Editing a nanobody against a U-box protein from Emiliania huxleyi

Target, from a U-box domain-containing protein: ERPTEHICPISLQRMIEPVIAADGRTYERTAIQEWFFRGRLDSPCTREQMPHRELVPNHALRVLIRDWAQ

Starting nanobody (VHH): QVQLVETGGGLVQAGGSLRLSCAASGSISSIQSVGWFRQAPGKEREFVATITGIGGMKYYADSVKGRFTISRDNGKNMVYLQMHSLKPEDTAIYYCAARIPNRRGPPGYEIYWGQGTQVTVSS

Predicted structure:
């Protein structure tokens, strides 16, 4: 069973491009970008407002997700 | 413990409509996201639609956009998939899945799956 950490909190799918948002949580890039595009800046996980929209690639997690042993 | 139960599957003619329901029960604190996946014979299970707990944002697979609508009722713990313009390629077992916070044990989330409901679209 794939770790829950590999699954996007928004899209409920395995992440291909995991990114870290200002709430400290990792999301699929396209899912959190859509969240911001629709005018939301609150955390999808906590409802607290995020201080910014910057997204940072989670390279370590991307490798773990890609290399997951079946 | 959380249970998800899908209902509303059945046989329908191409072009027809169906509404699937997913009832969540048990020790539920909140639902972070919930959605529908489907699996046709001989294929991998694929994403259909999700809706977020916070904000109610809806996400769809390209293959169903414009034909399927995911929603939640105001009573909570019920999620629906309204399907229109059904095609034979929509034939599959449809599964409900939800990401829900752990109540016990390490901080984090668990993903729960229903047992599925069959949708068959005949030509």
């Amino acid at each position: 069973e794939r770790p829950t950490e590999h699954i996007c909190p928004i899209s409920l799918q395995r992440m291909i491009e995991p990114v870290i948002a200002a709430d400290g949580r990792t999301y699929e890039r396209t899912a959190i970008q859509e969240w911001f595009f629709r005018g939301r800046l609150d955390s999808p996980c906590t409802r607290e407002q995020m201080p910014h929209r910057e997204l940072v690639p989670n390279h370590a997690l991307r490798v773990l997700i890609r290399d997951w042993a079946q | 413990q959380v249970q998800l139960v899908e209902t509303g599957g059945g046989l329908v003619q191409a072009g027809g409509s169906l509404r699937l329901s997913c009832a969540a029960s048990g020790s539920i604190s909140s639902i972070q996201s919930v959605g529908w996946f489907r699996q046709a014979p001989g294929k991998e299970r694929e994403f259909v639609a999700t809706i977020t707990g916070i904000g109610g944002m809806k996400y769809y697979a390209d293959s169903v956009k414009g034909r399927f609508t995911i929603s939640r009722d105001n009573g909570k713990n019920m999620v629906y998939l309204q399907m229109h313009s059904l095609k034979p390629e929509d034939t599959a077992i449809y599964y409900c899945a939800a990401r829900i916070p752990n109540r016990r044990g390490p901080p984090g989330y668990e993903i729960y799956w229903g047992q599925g409901t069959q949708v068959t679209v005949s030509s």

The site was mostly loops, one running through target I7, P9, I10, S11, L12 and Q13 and another through target P44 to E48. Beside them lay helical target residues, including T4, E34, W35 and R38. The nanobody's CDR1 met target P9, CDR2 spread from target I10 across W35 to R47, CDR3 reached target T4, I7 and P9, and framework F37 and F47 rested on target L12 and Q13. Numbering is sequential along each chain, with no antibody scheme applied. All structures were computed rather than measured, and every verdict on binding is a prediction drawn from a modeled interface.

Design 1 added V34W, T50V and Y109T to the starting nanobody and was predicted to bind far more weakly. In CDR1, V34 had grazed target L12. In CDR2, T50 had packed on target S11 and L12, and in CDR3, Y109 had hydrogen-bonded to target T4 through its own backbone. No reliable pose emerged, so the loss could not be traced to one edit.

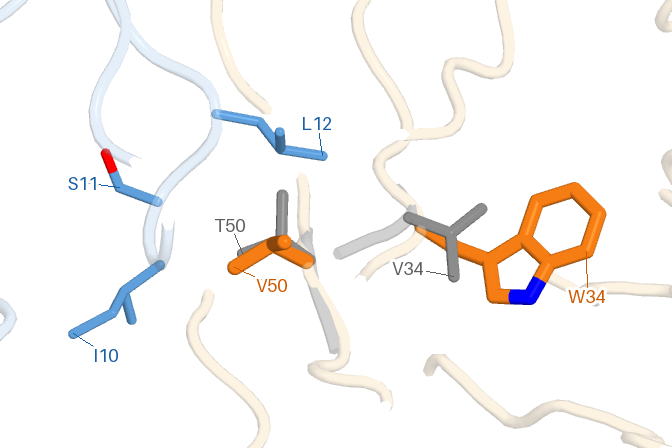
T50V and V34W near target I10, S11 and L12, with old side chains gray, new ones orange and target residues blue. Throughout, dashed lines are the polar contacts of just the one model drawn; only those that persist from model to model count as bonds in the text.

Design 2, S33Y alone, was predicted to impair binding severely. The CDR1 serine had hydrogen-bonded to the backbone of target P9, and the tyrosine variant found no dependable placement. A ring probably could not fit where a small hydroxyl had approached the target's main chain.

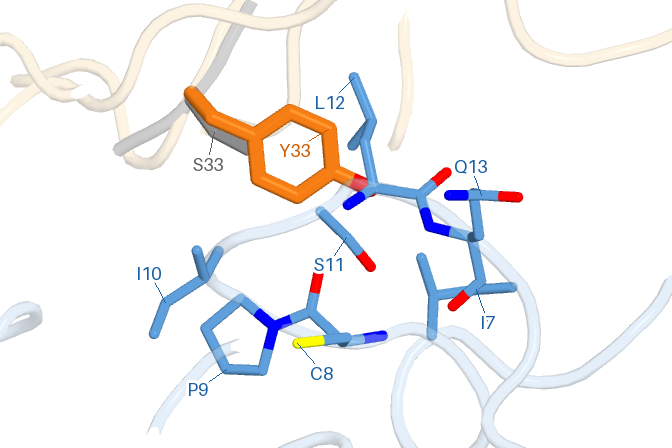
S33Y laid onto the earlier pose, beside target residues I7 to Q13.

Design 3 paired Y59L with A97E, and binding was predicted to weaken sharply. Y59 in CDR2 had packed on target I10 and E34 and hydrogen-bonded to the backbone of target A31, a bond that a leucine side chain cannot make. A97 in CDR3 had only brushed target L12, a nonpolar neighbor for a new charge. Either edit could have mattered, but the model gave no trustworthy complex to inspect.

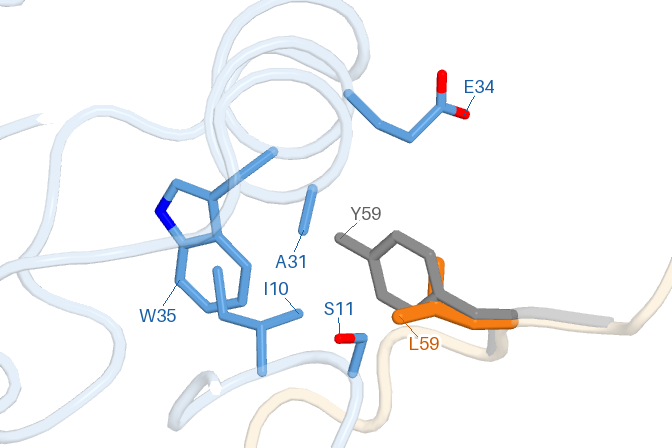
Y59L laid onto the earlier pose, near target I10, A31, E34 and W35.

In design 4, the single edit G35A was predicted to be strongly deleterious. This CDR1 glycine had made only glancing contact with target L12, yet one added methyl left the pose uncertain. The position may have needed empty space, or a backbone shape that glycine adopts most easily.

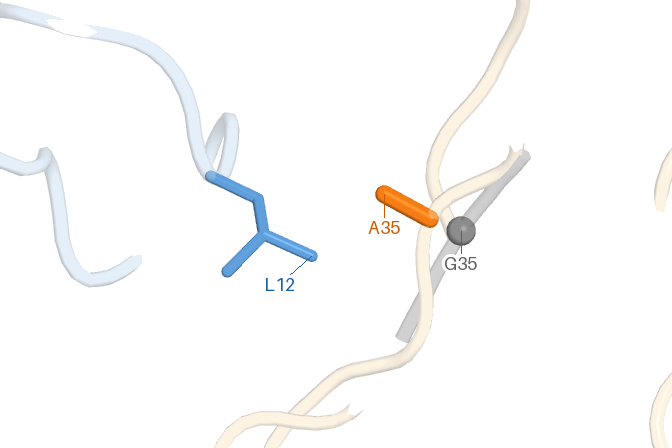
G35A laid onto the earlier pose, next to target L12.

Design 5 carried V34P and I54V and was predicted to diminish binding greatly. I54 in CDR2 had lain against target W35 and P44 through R47, and valine offered less surface to cover them. Proline at binder position 34, near target L12, removed a backbone NH and may have distorted CDR1. Without a credible pose, these explanations could not be separated.

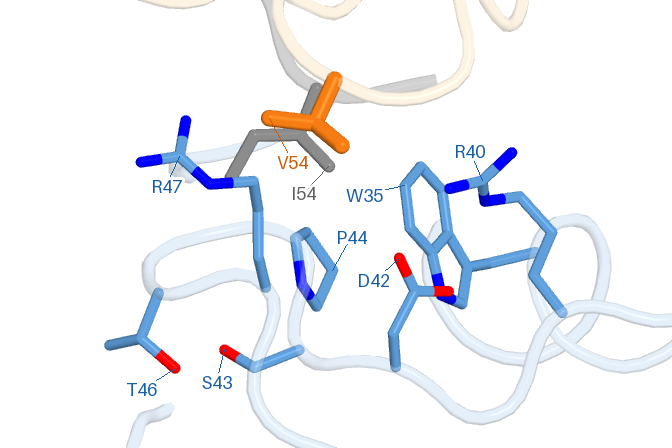
I54V laid onto the earlier pose, among target W35, R40, P44, T46 and R47.

With S33T and G55E, design 6 was predicted to bind much more weakly. Threonine kept a hydroxyl but added a branch where S33 had bonded to the backbone of target P9. Glutamate replaced a CDR2 glycine at the edge of target W35 and R40. The complex could not be modeled with confidence, and neither edit could be singled out.

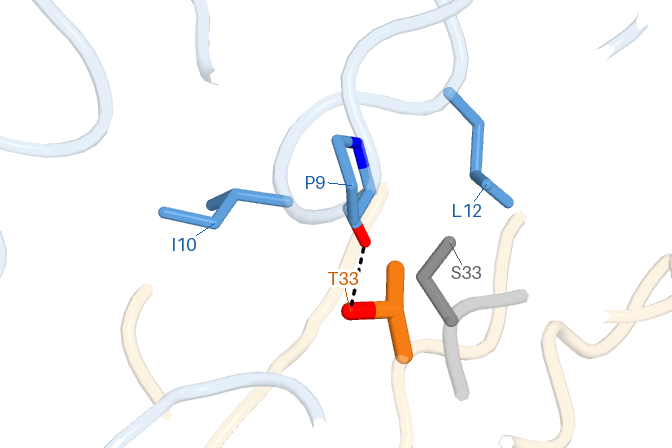
S33T beside target P9, I10 and L12.

Design 7 combined S33K and Y59A, which were predicted to weaken binding markedly. Lysine put a long, charged chain where serine had met the backbone of target P9, while alanine removed the ring that had covered target I10 and E34. No reliable pose was found, and the starting nanobody remained the running best.

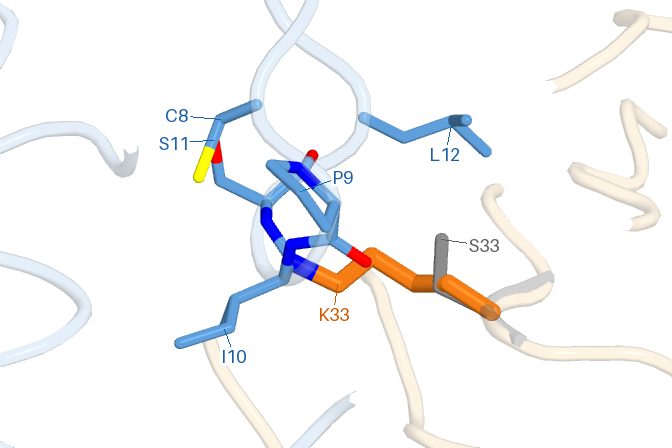
S33K laid onto the earlier pose, beside target residues C8 to L12.

Design 8 made the CDR3 edit P101R and was predicted to improve binding. Neither proline nor arginine held a steady contact with the target. Nearby, however, binder R99 gained hydrogen bonds to the backbone of target T4 and I7 while leaving target L12, and binder I111 left target I7. The benefit seemed indirect, perhaps because removing proline let the loop rearrange. P101R was carried forward.

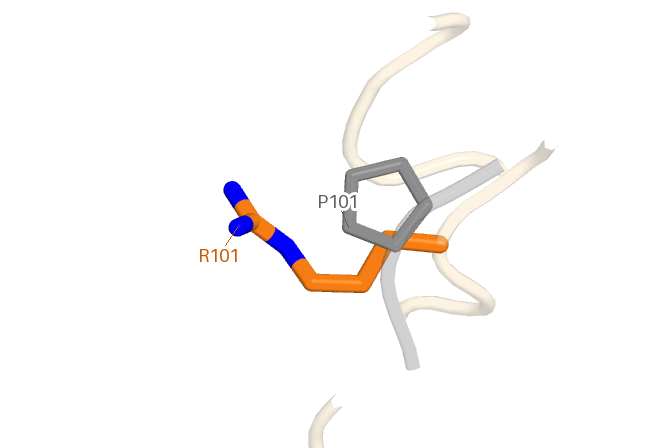
P101R, with no target residue close enough to be drawn.

Design 9 brought in Q32I, G55L and R99S and was predicted to bind more tightly. In CDR1, Q32 had packed only on target P9, whereas isoleucine also reached target P44 and C45, bridging the two loops with a nonpolar side chain. L55 lay across target W35, R38 and R40 and hydrogen-bonded to R38 through its backbone, where glycine had hardly touched. Leucine plausibly suited the indole ring and the aliphatic stems of those arginines. S99 traded arginine's bonds to target T4 and I7 for one to the backbone of target P9.

The pose shifted as well. Binder S33 and T50 gained hydrogen bonds to the backbone of target I10 and S11, respectively, while binder T52 lost packing and I54 moved from target P44 toward R40. The credit belonged to the set, and all three edits entered the running best.

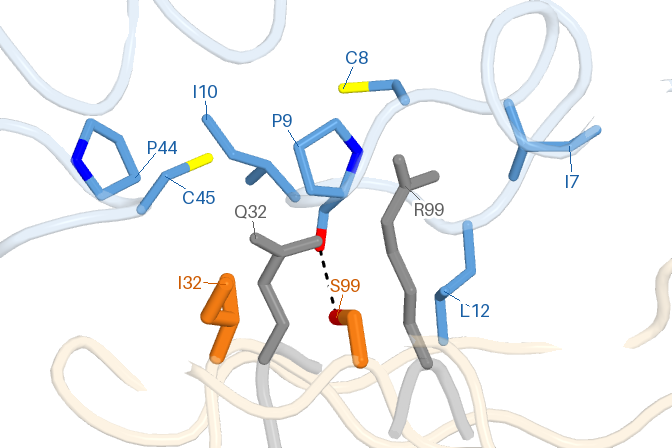
R99S and Q32I near target I7, P9, I10, P44 and C45.

In design 10, V34T and P107L were together predicted to strengthen binding. T34 skimmed target L12 just as valine had. In CDR3, the backbone of P107 had hydrogen-bonded to target R25. Leucine instead packed on target T4 and E5, and binder P106 picked up a backbone bond to target R25. The added packing was the more visible explanation, though it was not isolated. Both edits were kept.

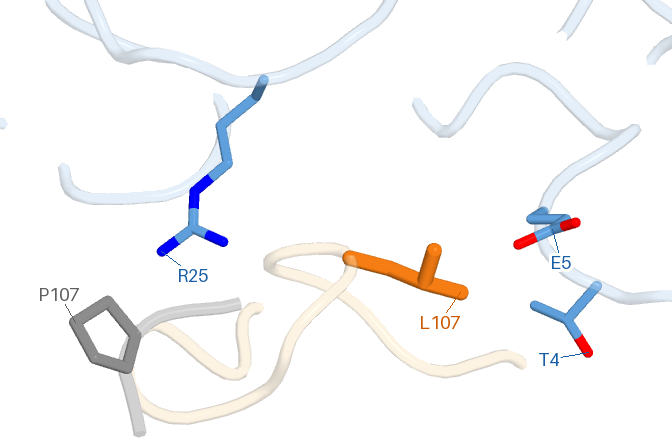
P107L near target T4, E5 and R25, with the old binder laid onto the new pose.

Design 11, G35K alone, was predicted to impair binding heavily. The glycine had sat at the margin of target L12, and with lysine the model could not settle on a pose. Since alanine had fared similarly, the likely problem was having any side chain here, whatever its charge.

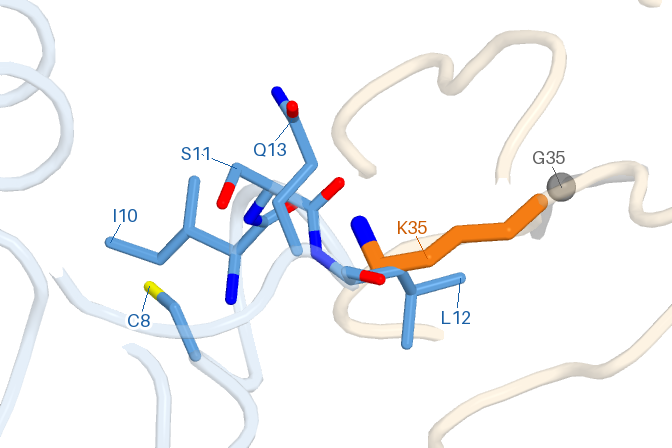
G35K laid onto the earlier pose, near target S11, L12 and Q13.

Design 12 introduced S33V and T34W and was predicted to bind far more weakly. S33 had hydrogen-bonded to the backbone of target P9 and I10. Valine packed on target I10 and L12 but made neither bond, and W34, for all its bulk, still only grazed target L12. Binder I32 lost target P9 and C45, and T50 lost its bond to target S11. New contacts elsewhere, including binder S30 with target R47, apparently did not compensate.

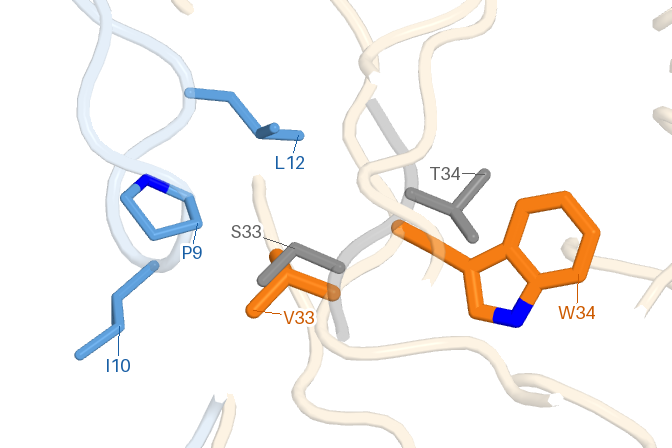
S33V and T34W beside target P9, I10 and L12.

Design 13 made three CDR3 edits, N102S, G105S and Y109F, and was predicted to be neutral. S102 gave up a faint contact with target C45, and S105 lacked glycine's backbone bond to target R25. F109 kept the ring packing on target T4 and P9 but lost tyrosine's hydrogen bonds to the backbone of target T4 and I7. Binder R103 also lost its salt bridge with target E48. The contacts did not explain why this cost so little, though these polar links may have been dispensable. The running best was unchanged.

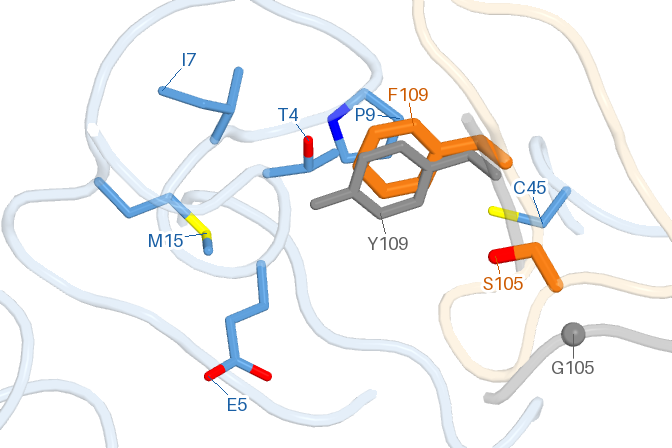
Y109F and G105S near target T4, E5, I7 and P9.

The edits of design 14, I54T, R101Y and Y109T, were predicted to diminish binding. T54 kept target W35 but lost R40. In the running best, R101 had come to hydrogen-bond to the backbone of target P44 and pack on C45 and R47, despite the latter's like charge. Tyrosine instead bonded to target R25 and packed on R25, C45 and T46. T109 scarcely reached target T4 and P9, and binder R103 lost its links to target R25 and E48. Comparison with F109 suggested that the ring mattered, although the other edits confounded this.

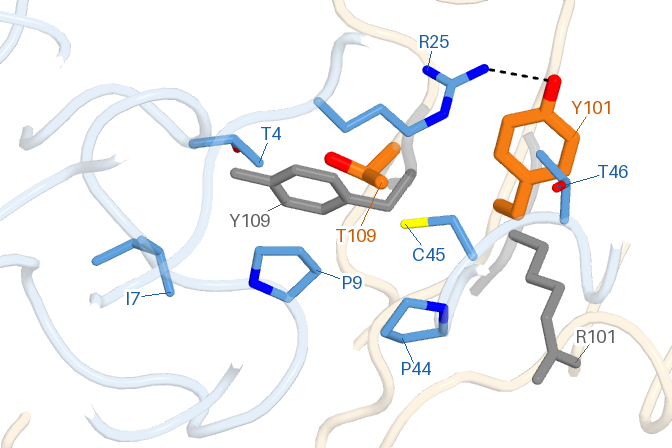
R101Y and Y109T near target T4, P9, R25, P44, C45 and T46.

For design 15, S33Q, Y59V and G105Y were predicted to be highly deleterious. Q33 kept the hydrogen bond to target I10 but not the one to P9. Y59 had packed on target S11 in the running best, whereas valine made no lasting contact, and Y105 lost the backbone bond to target R25. Binder T50 also came away from target S11, suggesting a loosened hold on that loop.

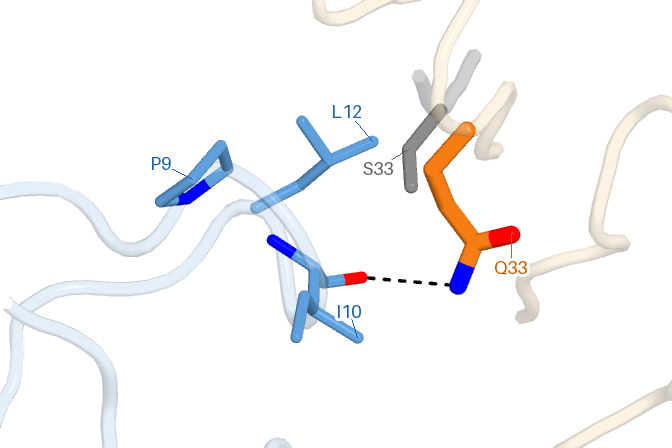
S33Q beside target P9, I10 and L12.

Design 16, with L55Q, Y59I and S99W, was predicted to weaken binding greatly. Q55 retained only target R40, giving up W35 and R38, and I59 left target S11 and barely met I10. W99 packed broadly on target T4, I7, C8, P9 and L12 but lost serine's hydrogen bond to P9. Binder S33 and T50 lost their bonds to target I10 and S11, though T52 gained one to I10. The large ring may have displaced its neighbors, but the CDR2 losses were equally plausible causes.

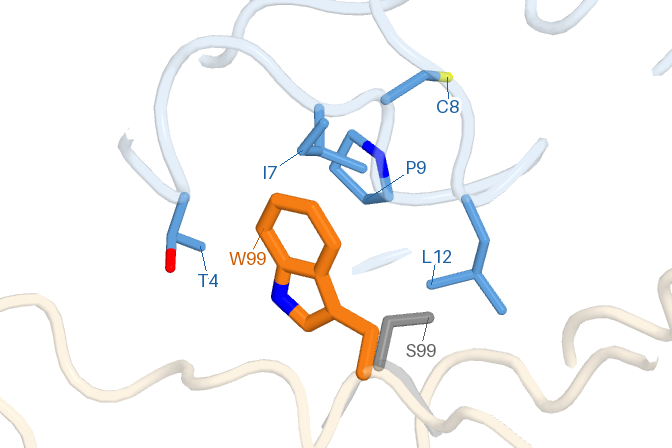
S99W among target T4, I7, C8, P9 and L12.

Design 17 held S33N, Y59S and G105D, and much weaker binding was predicted. Like glutamine, N33 bonded to the backbone of target I10 but missed P9. S59 left target S11 for a slight touch on Q13. D105 formed no stable contact, even though the glycine it replaced had bonded to positively charged target R25. Binder T50 lost both target S11 and L12, echoing the earlier pattern.

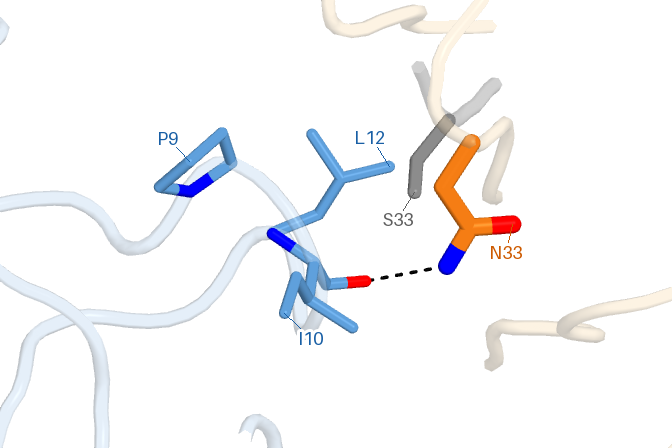
S33N beside target P9, I10 and L12.

Design 18, L107V alone, was predicted to leave binding about the same. The shorter side chain kept target E5 but lost T4. Binder P106 lost its bond to target R25, and I111 its packing on target L12. These particular contacts seemed to contribute little, and leucine stayed in the running best.

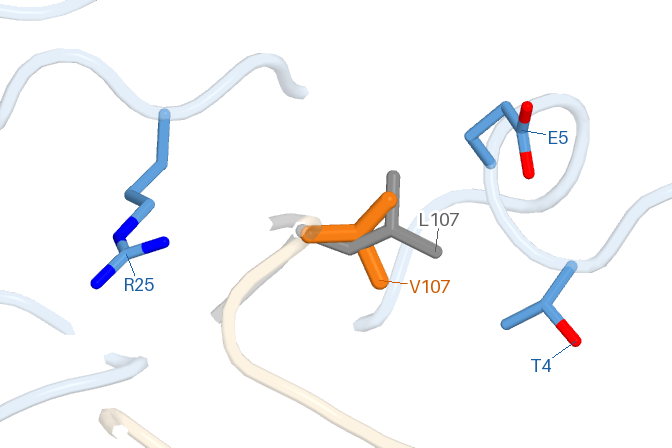
L107V near target T4, E5 and R25.

Design 19 combined I32V, Y59T and L107F and was predicted to impair binding. V32 packed on target I10 and P44 but no longer on P9 or C45. T59 had no steady contact, and binder T50 again lost target S11. F107 kept only target E5, and binder P106 lost target R25. Because V107 had shown those last two changes at no clear cost, binder positions 32 and 59 were the likelier causes.

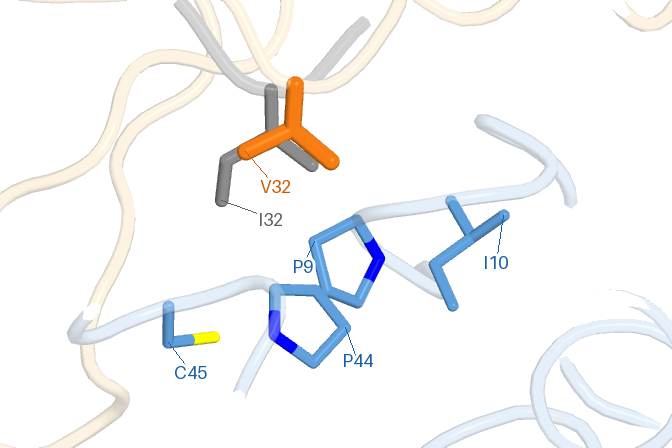
I32V near target P9, I10, P44 and C45.

The overall best was design 10, carrying Q32I, V34T, G55L, R99S, P101R and P107L. It had a confidently modeled interface and was predicted to bind far more tightly than the start.

Final nanobody: QVQLVETGGGLVQAGGSLRLSCAASGSISSIISTGWFRQAPGKEREFVATITGILGMKYYADSVKGRFTISRDNGKNMVYLQMHSLKPEDTAIYYCAASIRNRRGPLGYEIYWGQGTQVTVSS

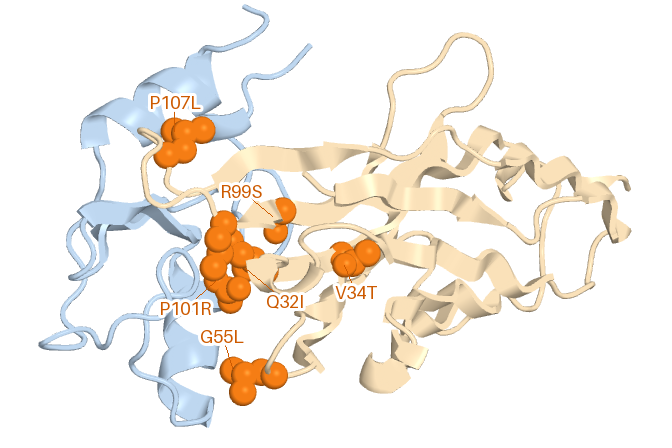
The final complex, with the target pale blue, the binder pale orange and side chains that differ from the start as orange spheres.

The predictions favored a binder that held the target's P9 to L12 loop with small hydroxyl side chains. Binder S33, T50 and S99 hydrogen-bonded to its backbone, while framework F37 and F47 covered target L12 and Q13. Around this center they favored nonpolar packing: binder I32 between target P9 and P44/C45, I54 and L55 over target W35 and its neighboring arginines, and an aromatic ring at binder 109 on target T4 and P9. Arginine was preferred to proline at binder 101. Binder 107 accepted leucine or valine, and the CDR3 polar links to target R25 and E48 appeared less important.

The predictions argued against any side chain in place of binder G35, where both substitutions were made singly. Every design that replaced binder S33 or Y59 also lost ground, as did those with tryptophan or proline at binder 34, although among these only S33Y was isolated. Extra bulk near the target's P9 to L12 loop was best avoided, since added packing there did not appear to make up for lost hydrogen bonds to its backbone.